# Review of a minibinder against a Bacillota mRNA interferase

The binder covered a surface of the mRNA interferase from Bacillota made of a helix bearing both hydrophobic and charged side chains, a neighbouring strand with accessible backbone, and the loops around them. All structures and binding outcomes here were computed, and none was measured in an experiment.

Target sequence: MSDCVMRGDIFYASLNHGIGSEQRGYRPVLIIQNNMGNKFSPTVIVAVITGKVHYKARLPTHCLLNLSPTLSIPSMVLLEQIITIDKRRLKKYAGRISEEEIILINKALSVSLGLEGL

Starting binder, 86 residues: QRPPITAAEFAEEAMKKLKDNPRVQKAGQRVLDLLARPGVSETDRKLVNFSANQWAELFDGAPGNEERQADLLEGFAKTAEVILRQ

The two are predicted to dock like this:
């Protein structure tokens, strides 16, 4: 079951207590780890998803997700809030983002990790 | 609900609807300027058009809320900058 995790999947995950601006609790996360890691590692790298969309204060690392049947409200994935968690923290499968959304996520990750140009 | 639009169409439509809003005029023009640059790839045009439809859905969901619509067009412009400037 957990071995079927793929990059671009959304799961609800049980996250530990956060500090400051970190997200916590039972909430959706986006799988951003490569699929070899997803297959063989006991851990997975995820980005936090929030329904508290602050359009005016948005960072360039925030990507809009319009996953109508999966997330009941407009949501954003926060590519500056990436964490590694044990796969056992992944609970309910919530759906999968589109190919176009994956490309947008890749661009936002490059910004977040300083991989673009400079 | 809404038929698919391009990023240029979204920017122009928003600027026309809110023609007296300087935030909307600035954000819309920024999108148009980015699209007019030489070297914008077909792949990036398709991606920014996809993003335009994501943001346009939210824009249409806020009729009569000029402040929210300005926030949304500015949000799209920032996304367009990420797509087209990297």
């Amino acid at each position: 079951m957990s071995d079927c995790v793929m990059r671009g999947d959304i799961f609800y995950a049980s996250l530990n207590h956060g500090i400051g601006s970190e997200q916590r609790g039972y909430r959706p996360v986006l799988i951003i780890q490569n699929n070899m890691g997803n297959k063989f590692s006991p851990t997975v790298i995820v980005a936090v998803i929030t329904g508290k969309v602050h359009y005016k204060a948005r960072l360039p690392t925030h990507c809009l997700l319009n996953l109508s049947p999966t997330l009941s409200i407009p949501s954003m994935v926060l590519l500056e809030q990436i964490i590694t968690i044990d796969k056992r923290r992944l609970k309910k499968y919530a759906g999968r983002i589109s190919e176009e959304e994956i490309i947008l996520i890749n661009k936002a990750l490059s910004v977040s990790l300083g991989l673009e140009g400079l | 609900q809404r038929p698919p639009i391009t990023a240029a169409e979204f920017a122009e439509e928003a600027m026309k609807k809110l023609k007296d809003n300087p935030r909307v005029q600035k954000a819309g023009q920024r999108v148009l300027d980015l699209l007019a640059r030489p070297g914008v790839s077909e792949t990036d045009r398709k991606l920014v058009n996809f993003s335009a439809n994501q943001w346009a859905e939210l824009f249409d969901g806020a009729p009569g809320n000029e402040e929210r619509q300005a926030d949304l067009l500015e949000g799209f412009a920032k996304t367009a900058e990420v797509i087209l400037r990297q």

The binder's third helix lay against the target's helix and strand, while its fourth reached the target loop around Arg58. Each mutant was made from the best binder so far, called the working design, and compared with it. Substitutions were always in the binder and were carried forward only where stated.

## The third helix and the Arg58 loop

With asparagine in place of Glu57, the binder was predicted to associate more readily than the starting design. This third-helix position kept its hydrogen bond to target Asn66 and added contact with target Leu67. The shorter, neutral amide may have fitted that loop better, and the mutant became the working design.

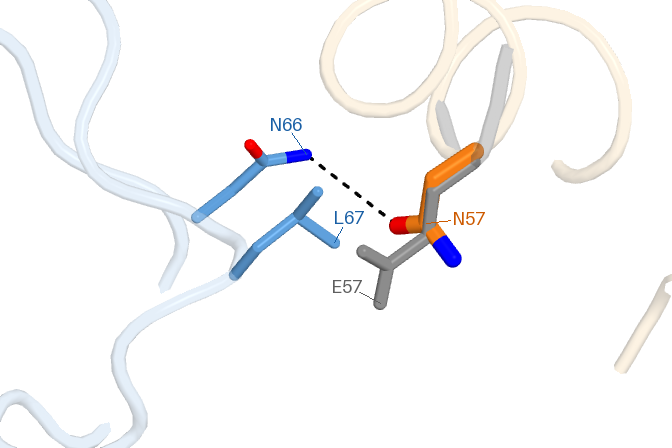
Asparagine in place of Glu57 beside target Asn66 and Leu67, with the old side chain gray, the new one orange and target residues blue. Only one of the repeated predictions is pictured each time, with dashes for its possible hydrogen bonds; the text counts only contacts that most of the models share.

Leucine in place of Phe50 ranked below the working design in predicted binding. From the third helix, the ring had rested on target Glu100, Glu101 and Leu104, whereas leucine reached only Glu100. Binder Gln54 also lost its hydrogen bonds to target Leu64 and Asn66, suggesting that the ring helped seat the next helical turn.

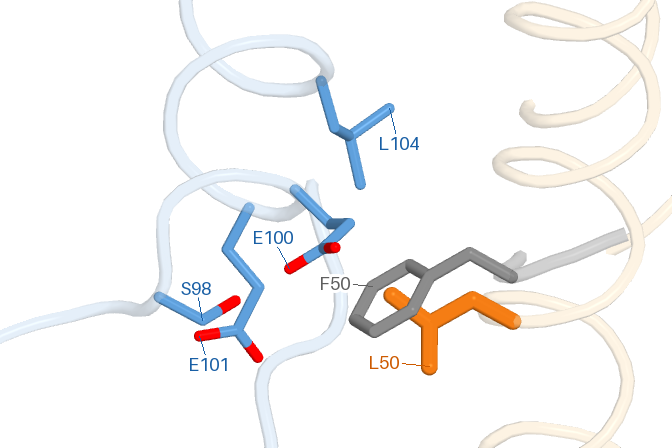
Leucine in place of Phe50, with target Ser98, Glu100, Glu101 and Leu104.

With glutamate in place of Lys78, the binder was expected to grip about as tightly as the working design. The fourth-helix lysine had only grazed target Lys56 and Arg58, and glutamate formed a salt bridge with the latter. The cost of drawing both charges out of water may have offset their attraction.

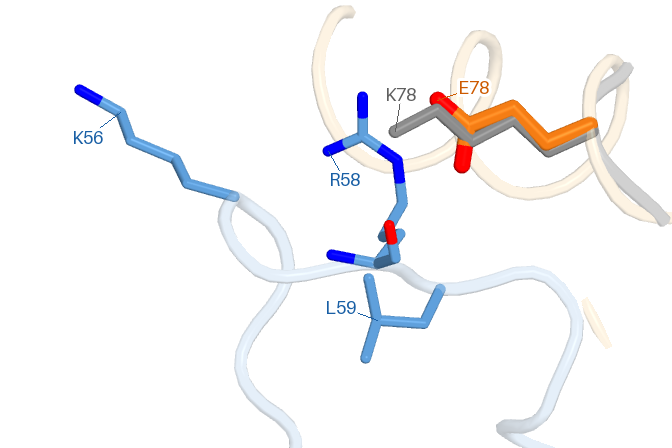
Glutamate in place of Lys78, with target Lys56, Arg58 and Leu59.

## The target's helix and adjoining strand

The predicted consequence of arginine in place of Phe50 was greatly weakened binding. Arginine paired with target Glu100 but gave up the ring's contacts with target Glu101 and Leu104, and binder Gln54 again lost its hydrogen bonds. A complementary charge apparently could not replace broad aromatic packing.

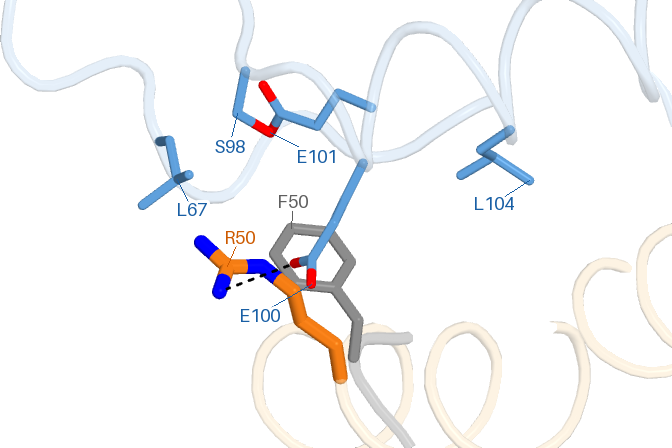
Arginine in place of Phe50, with target Glu100, Glu101 and Leu104.

Leucine in place of Phe50, isoleucine in place of Gln54 and arginine in place of Lys78 were modelled together and appeared to impair binding severely. Leucine scarcely reached target Glu100. Isoleucine lay along the target strand without glutamine's hydrogen bonds, and binder Asn57 lost its bond to target Asn66. Arginine did gain a hydrogen bond to the backbone of target Arg58, but the third-helix losses probably outweighed it.

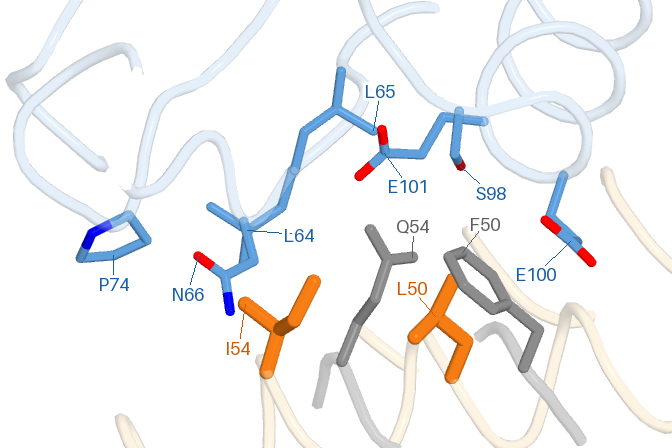
Isoleucine in place of Gln54 and leucine in place of Phe50, with target Leu64, Leu65, Asn66 and Glu100.

A mutant with glutamine in place of Asp44, glutamate in place of Leu47 and tryptophan in place of Leu58 was predicted to associate far less readily. Along the third helix, Asp44 had paired with target Lys107, Leu47 had covered the target helix, and Leu58 had touched target Tyr55, Leu64 and Pro74. The mutant could not be placed reliably, leaving its contacts and each substitution's share unknown.

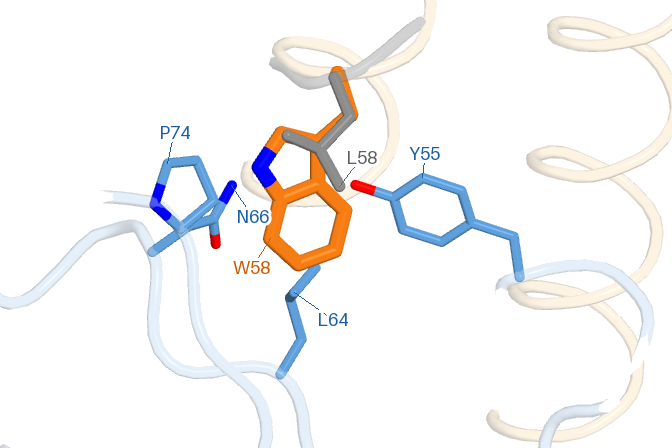
Tryptophan in place of Leu58, overlaid on the earlier design's pose, with target Tyr55, Leu64, Asn66 and Pro74.

Arginine in place of Leu47, alone, fell far below the working design in predicted binding. Leucine had nestled among target Glu100, Ile103, Leu104 and Lys107. No dependable bound structure emerged, but a long cation would plausibly be ill suited to a partly hydrophobic patch bordered by lysine.

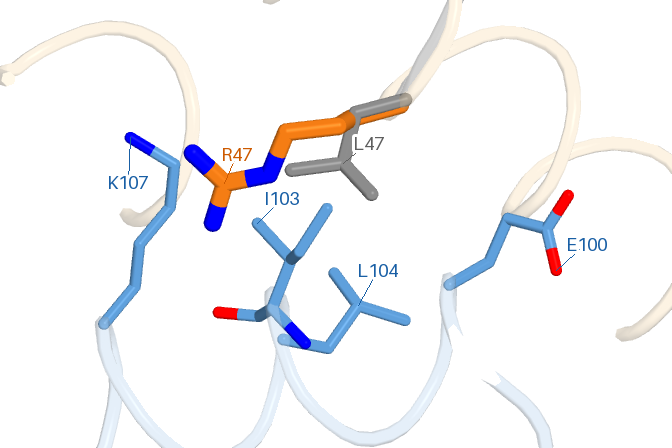
Arginine in place of Leu47, overlaid on the earlier design's pose, with target Glu100, Ile103, Leu104 and Lys107.

With tyrosine in place of Phe50, phenylalanine in place of Asp71 and aspartate in place of Thr79, the binder was expected to grip far more loosely. On the fourth helix, Asp71 had touched target Lys56 and Thr79 had hydrogen-bonded to target Arg58. The new arrangement was too uncertain to interpret, so the loss could not be assigned to tyrosine's added hydroxyl or to either other change.

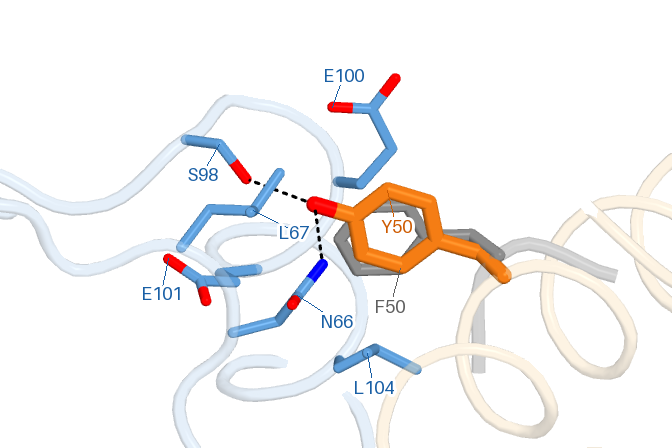
Tyrosine in place of Phe50, with target Leu67, Glu100, Glu101 and Leu104.

## The loop around Arg58 and Pro60

Valine in place of Lys78 resulted in stronger predicted binding. Where lysine had only brushed the loop, valine sat against target Arg58 and Pro60. A compact nonpolar group probably suited the proline ring and arginine stem. Binder Asp44 lost its salt bridge to target Lys107, and binder Leu72 left target Tyr55, yet this mutant became the working design.

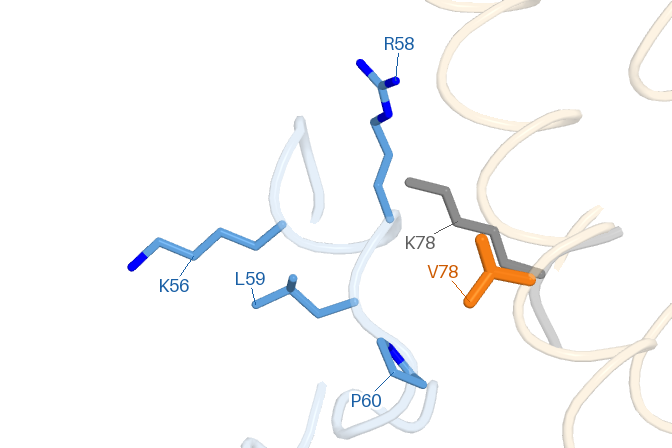
Valine in place of Lys78, with target Lys56, Arg58, Leu59 and Pro60.

## The middle of the third helix

Tryptophan in place of Gln54 appeared, when modelled, to impair binding greatly. Glutamine had bonded to the backbone of target Leu64 and, through its own backbone, to target Asn66. Tryptophan touched both but made neither bond, suggesting that bulk was a poor exchange for polar pairing at this strand.

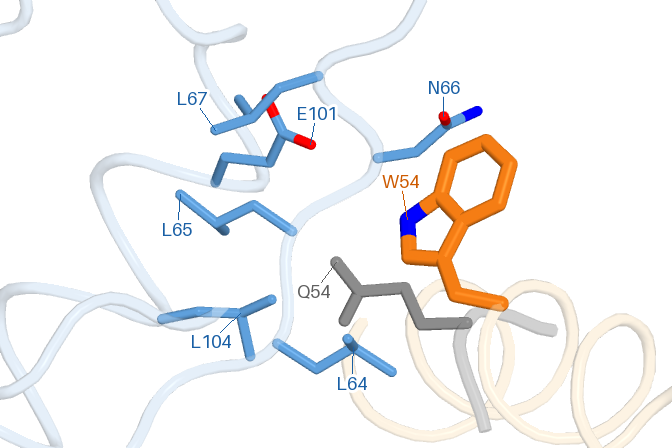
Tryptophan in place of Gln54, with target Leu64, Leu65, Asn66 and Leu67.

With valine in place of Phe50, the binder was predicted to associate much less readily. Of the ring's target partners, valine retained only Glu100, and the hydrogen bonds of binder Gln54 disappeared. As with leucine, a smaller hydrophobic group seemed unable to span the site.

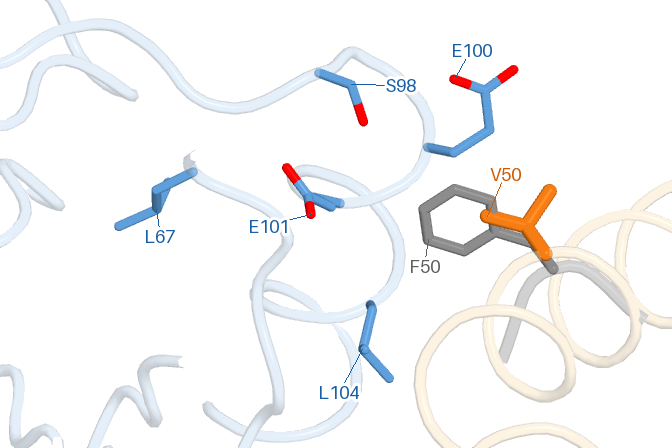
Valine in place of Phe50, with target Glu100, Glu101 and Leu104.

Methionine in place of Leu47 came out level with the working design in predicted binding and was not retained. It still covered target Glu100, Ile103 and Leu104, though no longer Lys107. A flexible nonpolar chain of similar size could apparently do leucine's job where arginine could not.

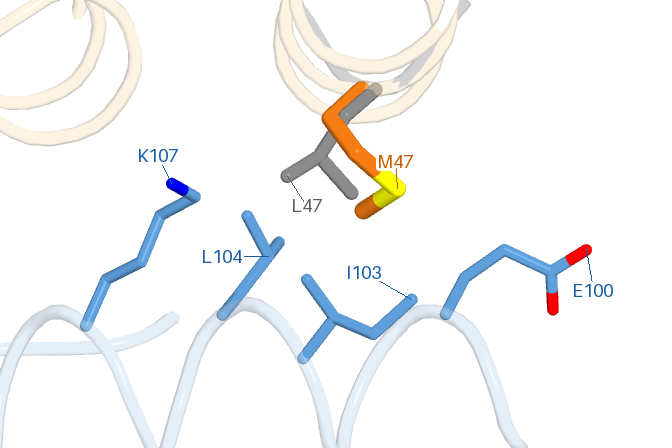
Methionine in place of Leu47, with target Glu100, Ile103, Leu104 and Lys107.

With tyrosines in place of Gln54 and Asn57 and isoleucine in place of Asp71, the expected grip was far looser. Binder Tyr54 hydrogen-bonded to target Glu101 instead of the strand backbone, binder Tyr57 found no lasting partner, and the isoleucine touched target His54. Losing the bonds to target Leu64 and Asn66 was a likely cause, though no substitution was isolated.

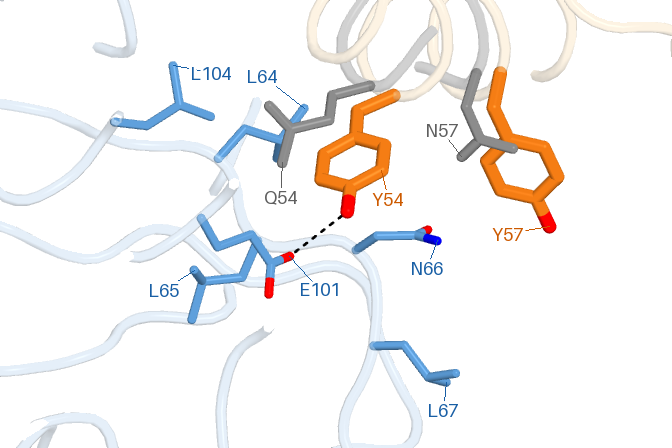
Tyrosines in place of Gln54 and Asn57, with target Leu64, Asn66, Leu67 and Glu101.

## The binder's C-terminal end

Aspartate in place of Val82, tyrosine in place of Ile83 and lysine in place of Arg85 led to much weaker predicted binding. Position 82 exchanged packing against target Pro60, Lys107 and Val111 for a salt bridge to target Arg58. Tyrosine kept contact with target Leu104 and added Lys107, while lysine lost arginine's salt bridge to target Glu116. Binder Val78 also left target Pro60, so reduced nonpolar cover may have contributed.

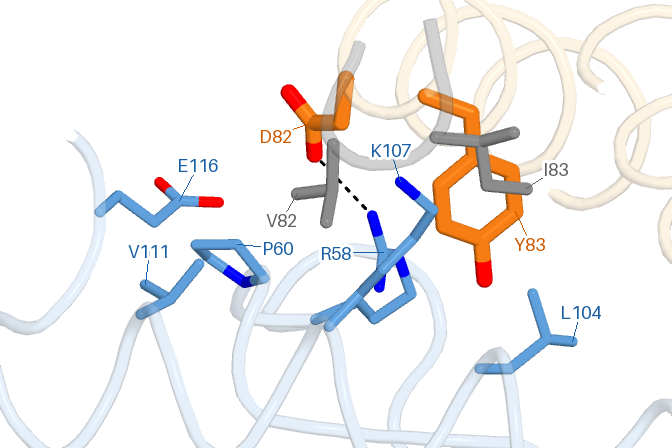
Aspartate in place of Val82 and tyrosine in place of Ile83, with target Arg58, Pro60, Leu104, Lys107 and Val111.

## The strand and the loop around His54

Isoleucine in place of Phe50, lysine in place of Gln54 and glutamate in place of Arg68 appeared to impair modelled binding. Isoleucine reached only target Glu100. Lysine kept the bond to the backbone of target Leu64 and paired with target Glu101, but the hydrogen bond to target Asn66 was gone. On the fourth helix, glutamate gave up arginine's contact with target His54. The added charge pairing seemingly did not repay these losses.

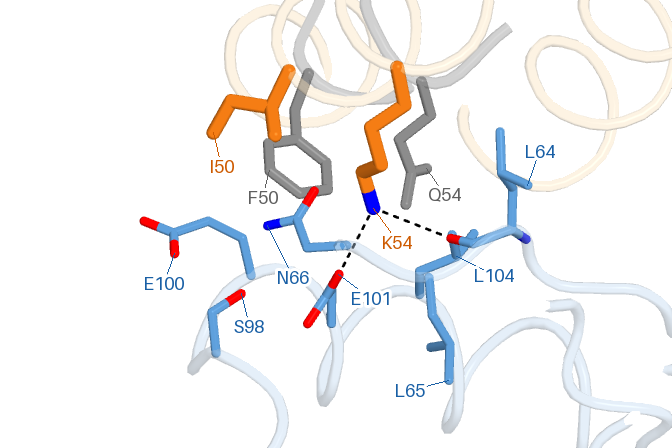
Lysine in place of Gln54 and isoleucine in place of Phe50, with target Leu64, Asn66, Glu100 and Glu101.

A mutant with alanine in place of Val48, methionine in place of Leu58 and tyrosine in place of Leu72 was predicted to associate more readily. Methionine kept leucine's contacts with target Leu64 and Pro74 and extended to Val53 and Asn66. Tyrosine reached target His54 from a fourth-helix position that had lacked a stable partner, while third-helix position 48 had none before or after. Wider coverage of the loops could explain the gain, but the credit belonged to the set, which entered the working design.

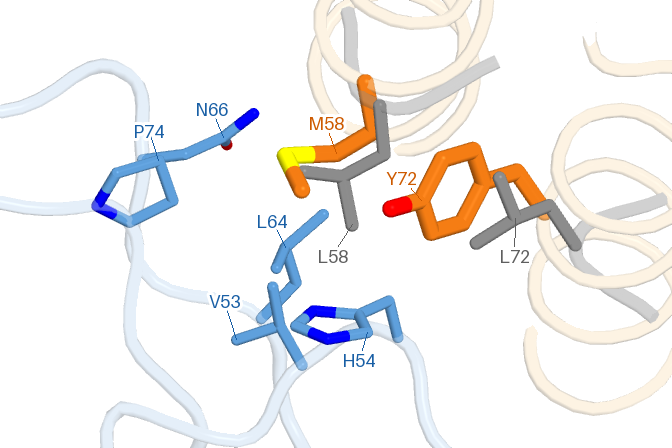
Methionine in place of Leu58 and tyrosine in place of Leu72, with target Val53, His54, Leu64, Asn66 and Pro74.

## The Glu100 patch and the His54 loop

Arginine in place of Phe50, made in this new background, ranked far below the working design in predicted binding. It formed salt bridges with target Glu100 and Glu101 and a hydrogen bond with target Ser98. However, it left target Leu104, and binder Gln54 again lost its hydrogen bonds, which probably mattered more.

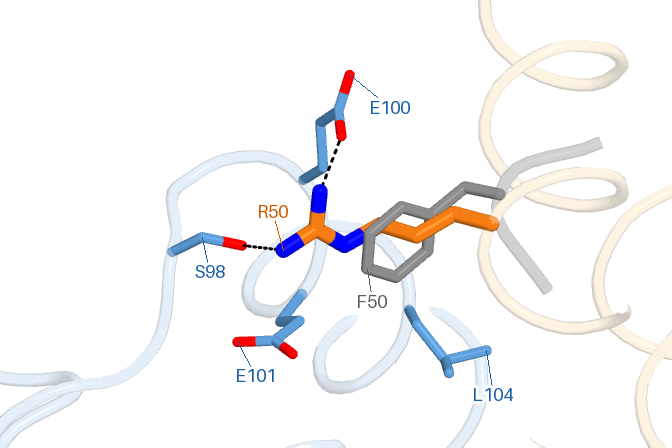
Arginine in place of Phe50, with target Ser98, Glu100, Glu101 and Leu104.

With methionine in place of Arg68, the binder was expected to hold about as tightly as the working design, which stayed unchanged. Both side chains leaned on target His54, suggesting that this contact did not need a positive charge.

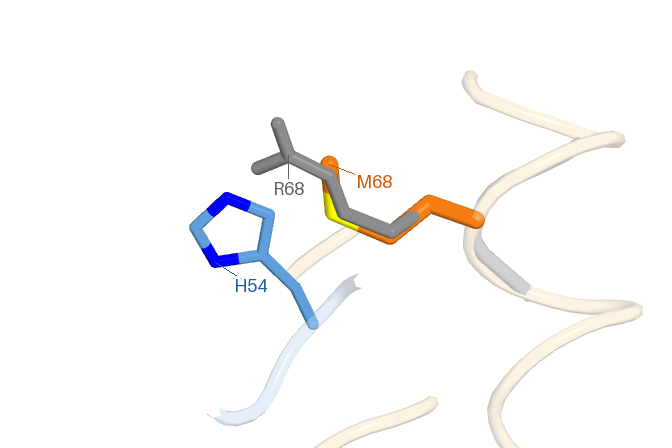
Methionine in place of Arg68, with target His54.

## The interface as a whole

The best design carried Ala48, Asn57, Met58, Tyr72 and Val78. It was predicted to bind far better than the start, with a confidently modelled interface.

Final sequence: QRPPITAAEFAEEAMKKLKDNPRVQKAGQRVLDLLARPGVSETDRKLANFSANQWANMFDGAPGNEERQADYLEGFAVTAEVILRQ

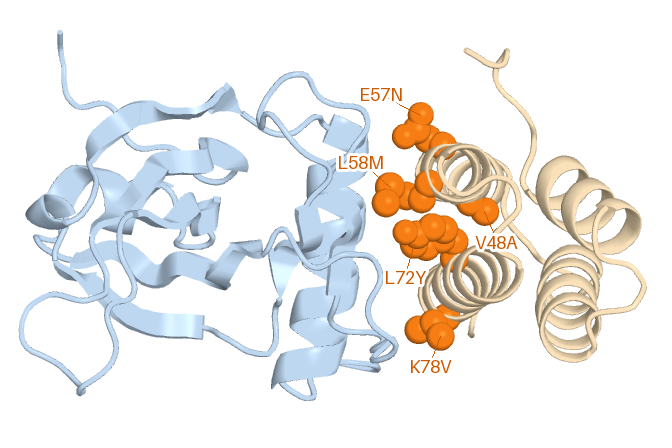
The final complex, with the target pale blue, the binder pale orange and side chains that differ from the start as orange spheres.

Against the target helix, the predictions favored leucine or methionine at binder position 47 and phenylalanine at 50. Along the strand and adjoining loop, they favored the hydrogen-bonding amides of binder Gln54 and Asn57. Valine suited binder position 78, beside target Pro60. Support for binder Met58 and Tyr72 over the loops, and for keeping nonpolar Val82 and Ile83, came only from combined substitutions. Position 68 accepted either arginine or methionine.

The predictions disfavored arginine at binder positions 47 and 50, smaller aliphatic groups at 50, and side chains at 54 that gave up the bond to the target's backbone. Above all, they disfavored trading nonpolar packing or backbone hydrogen bonds for salt bridges, however charged the nearby target surface looked.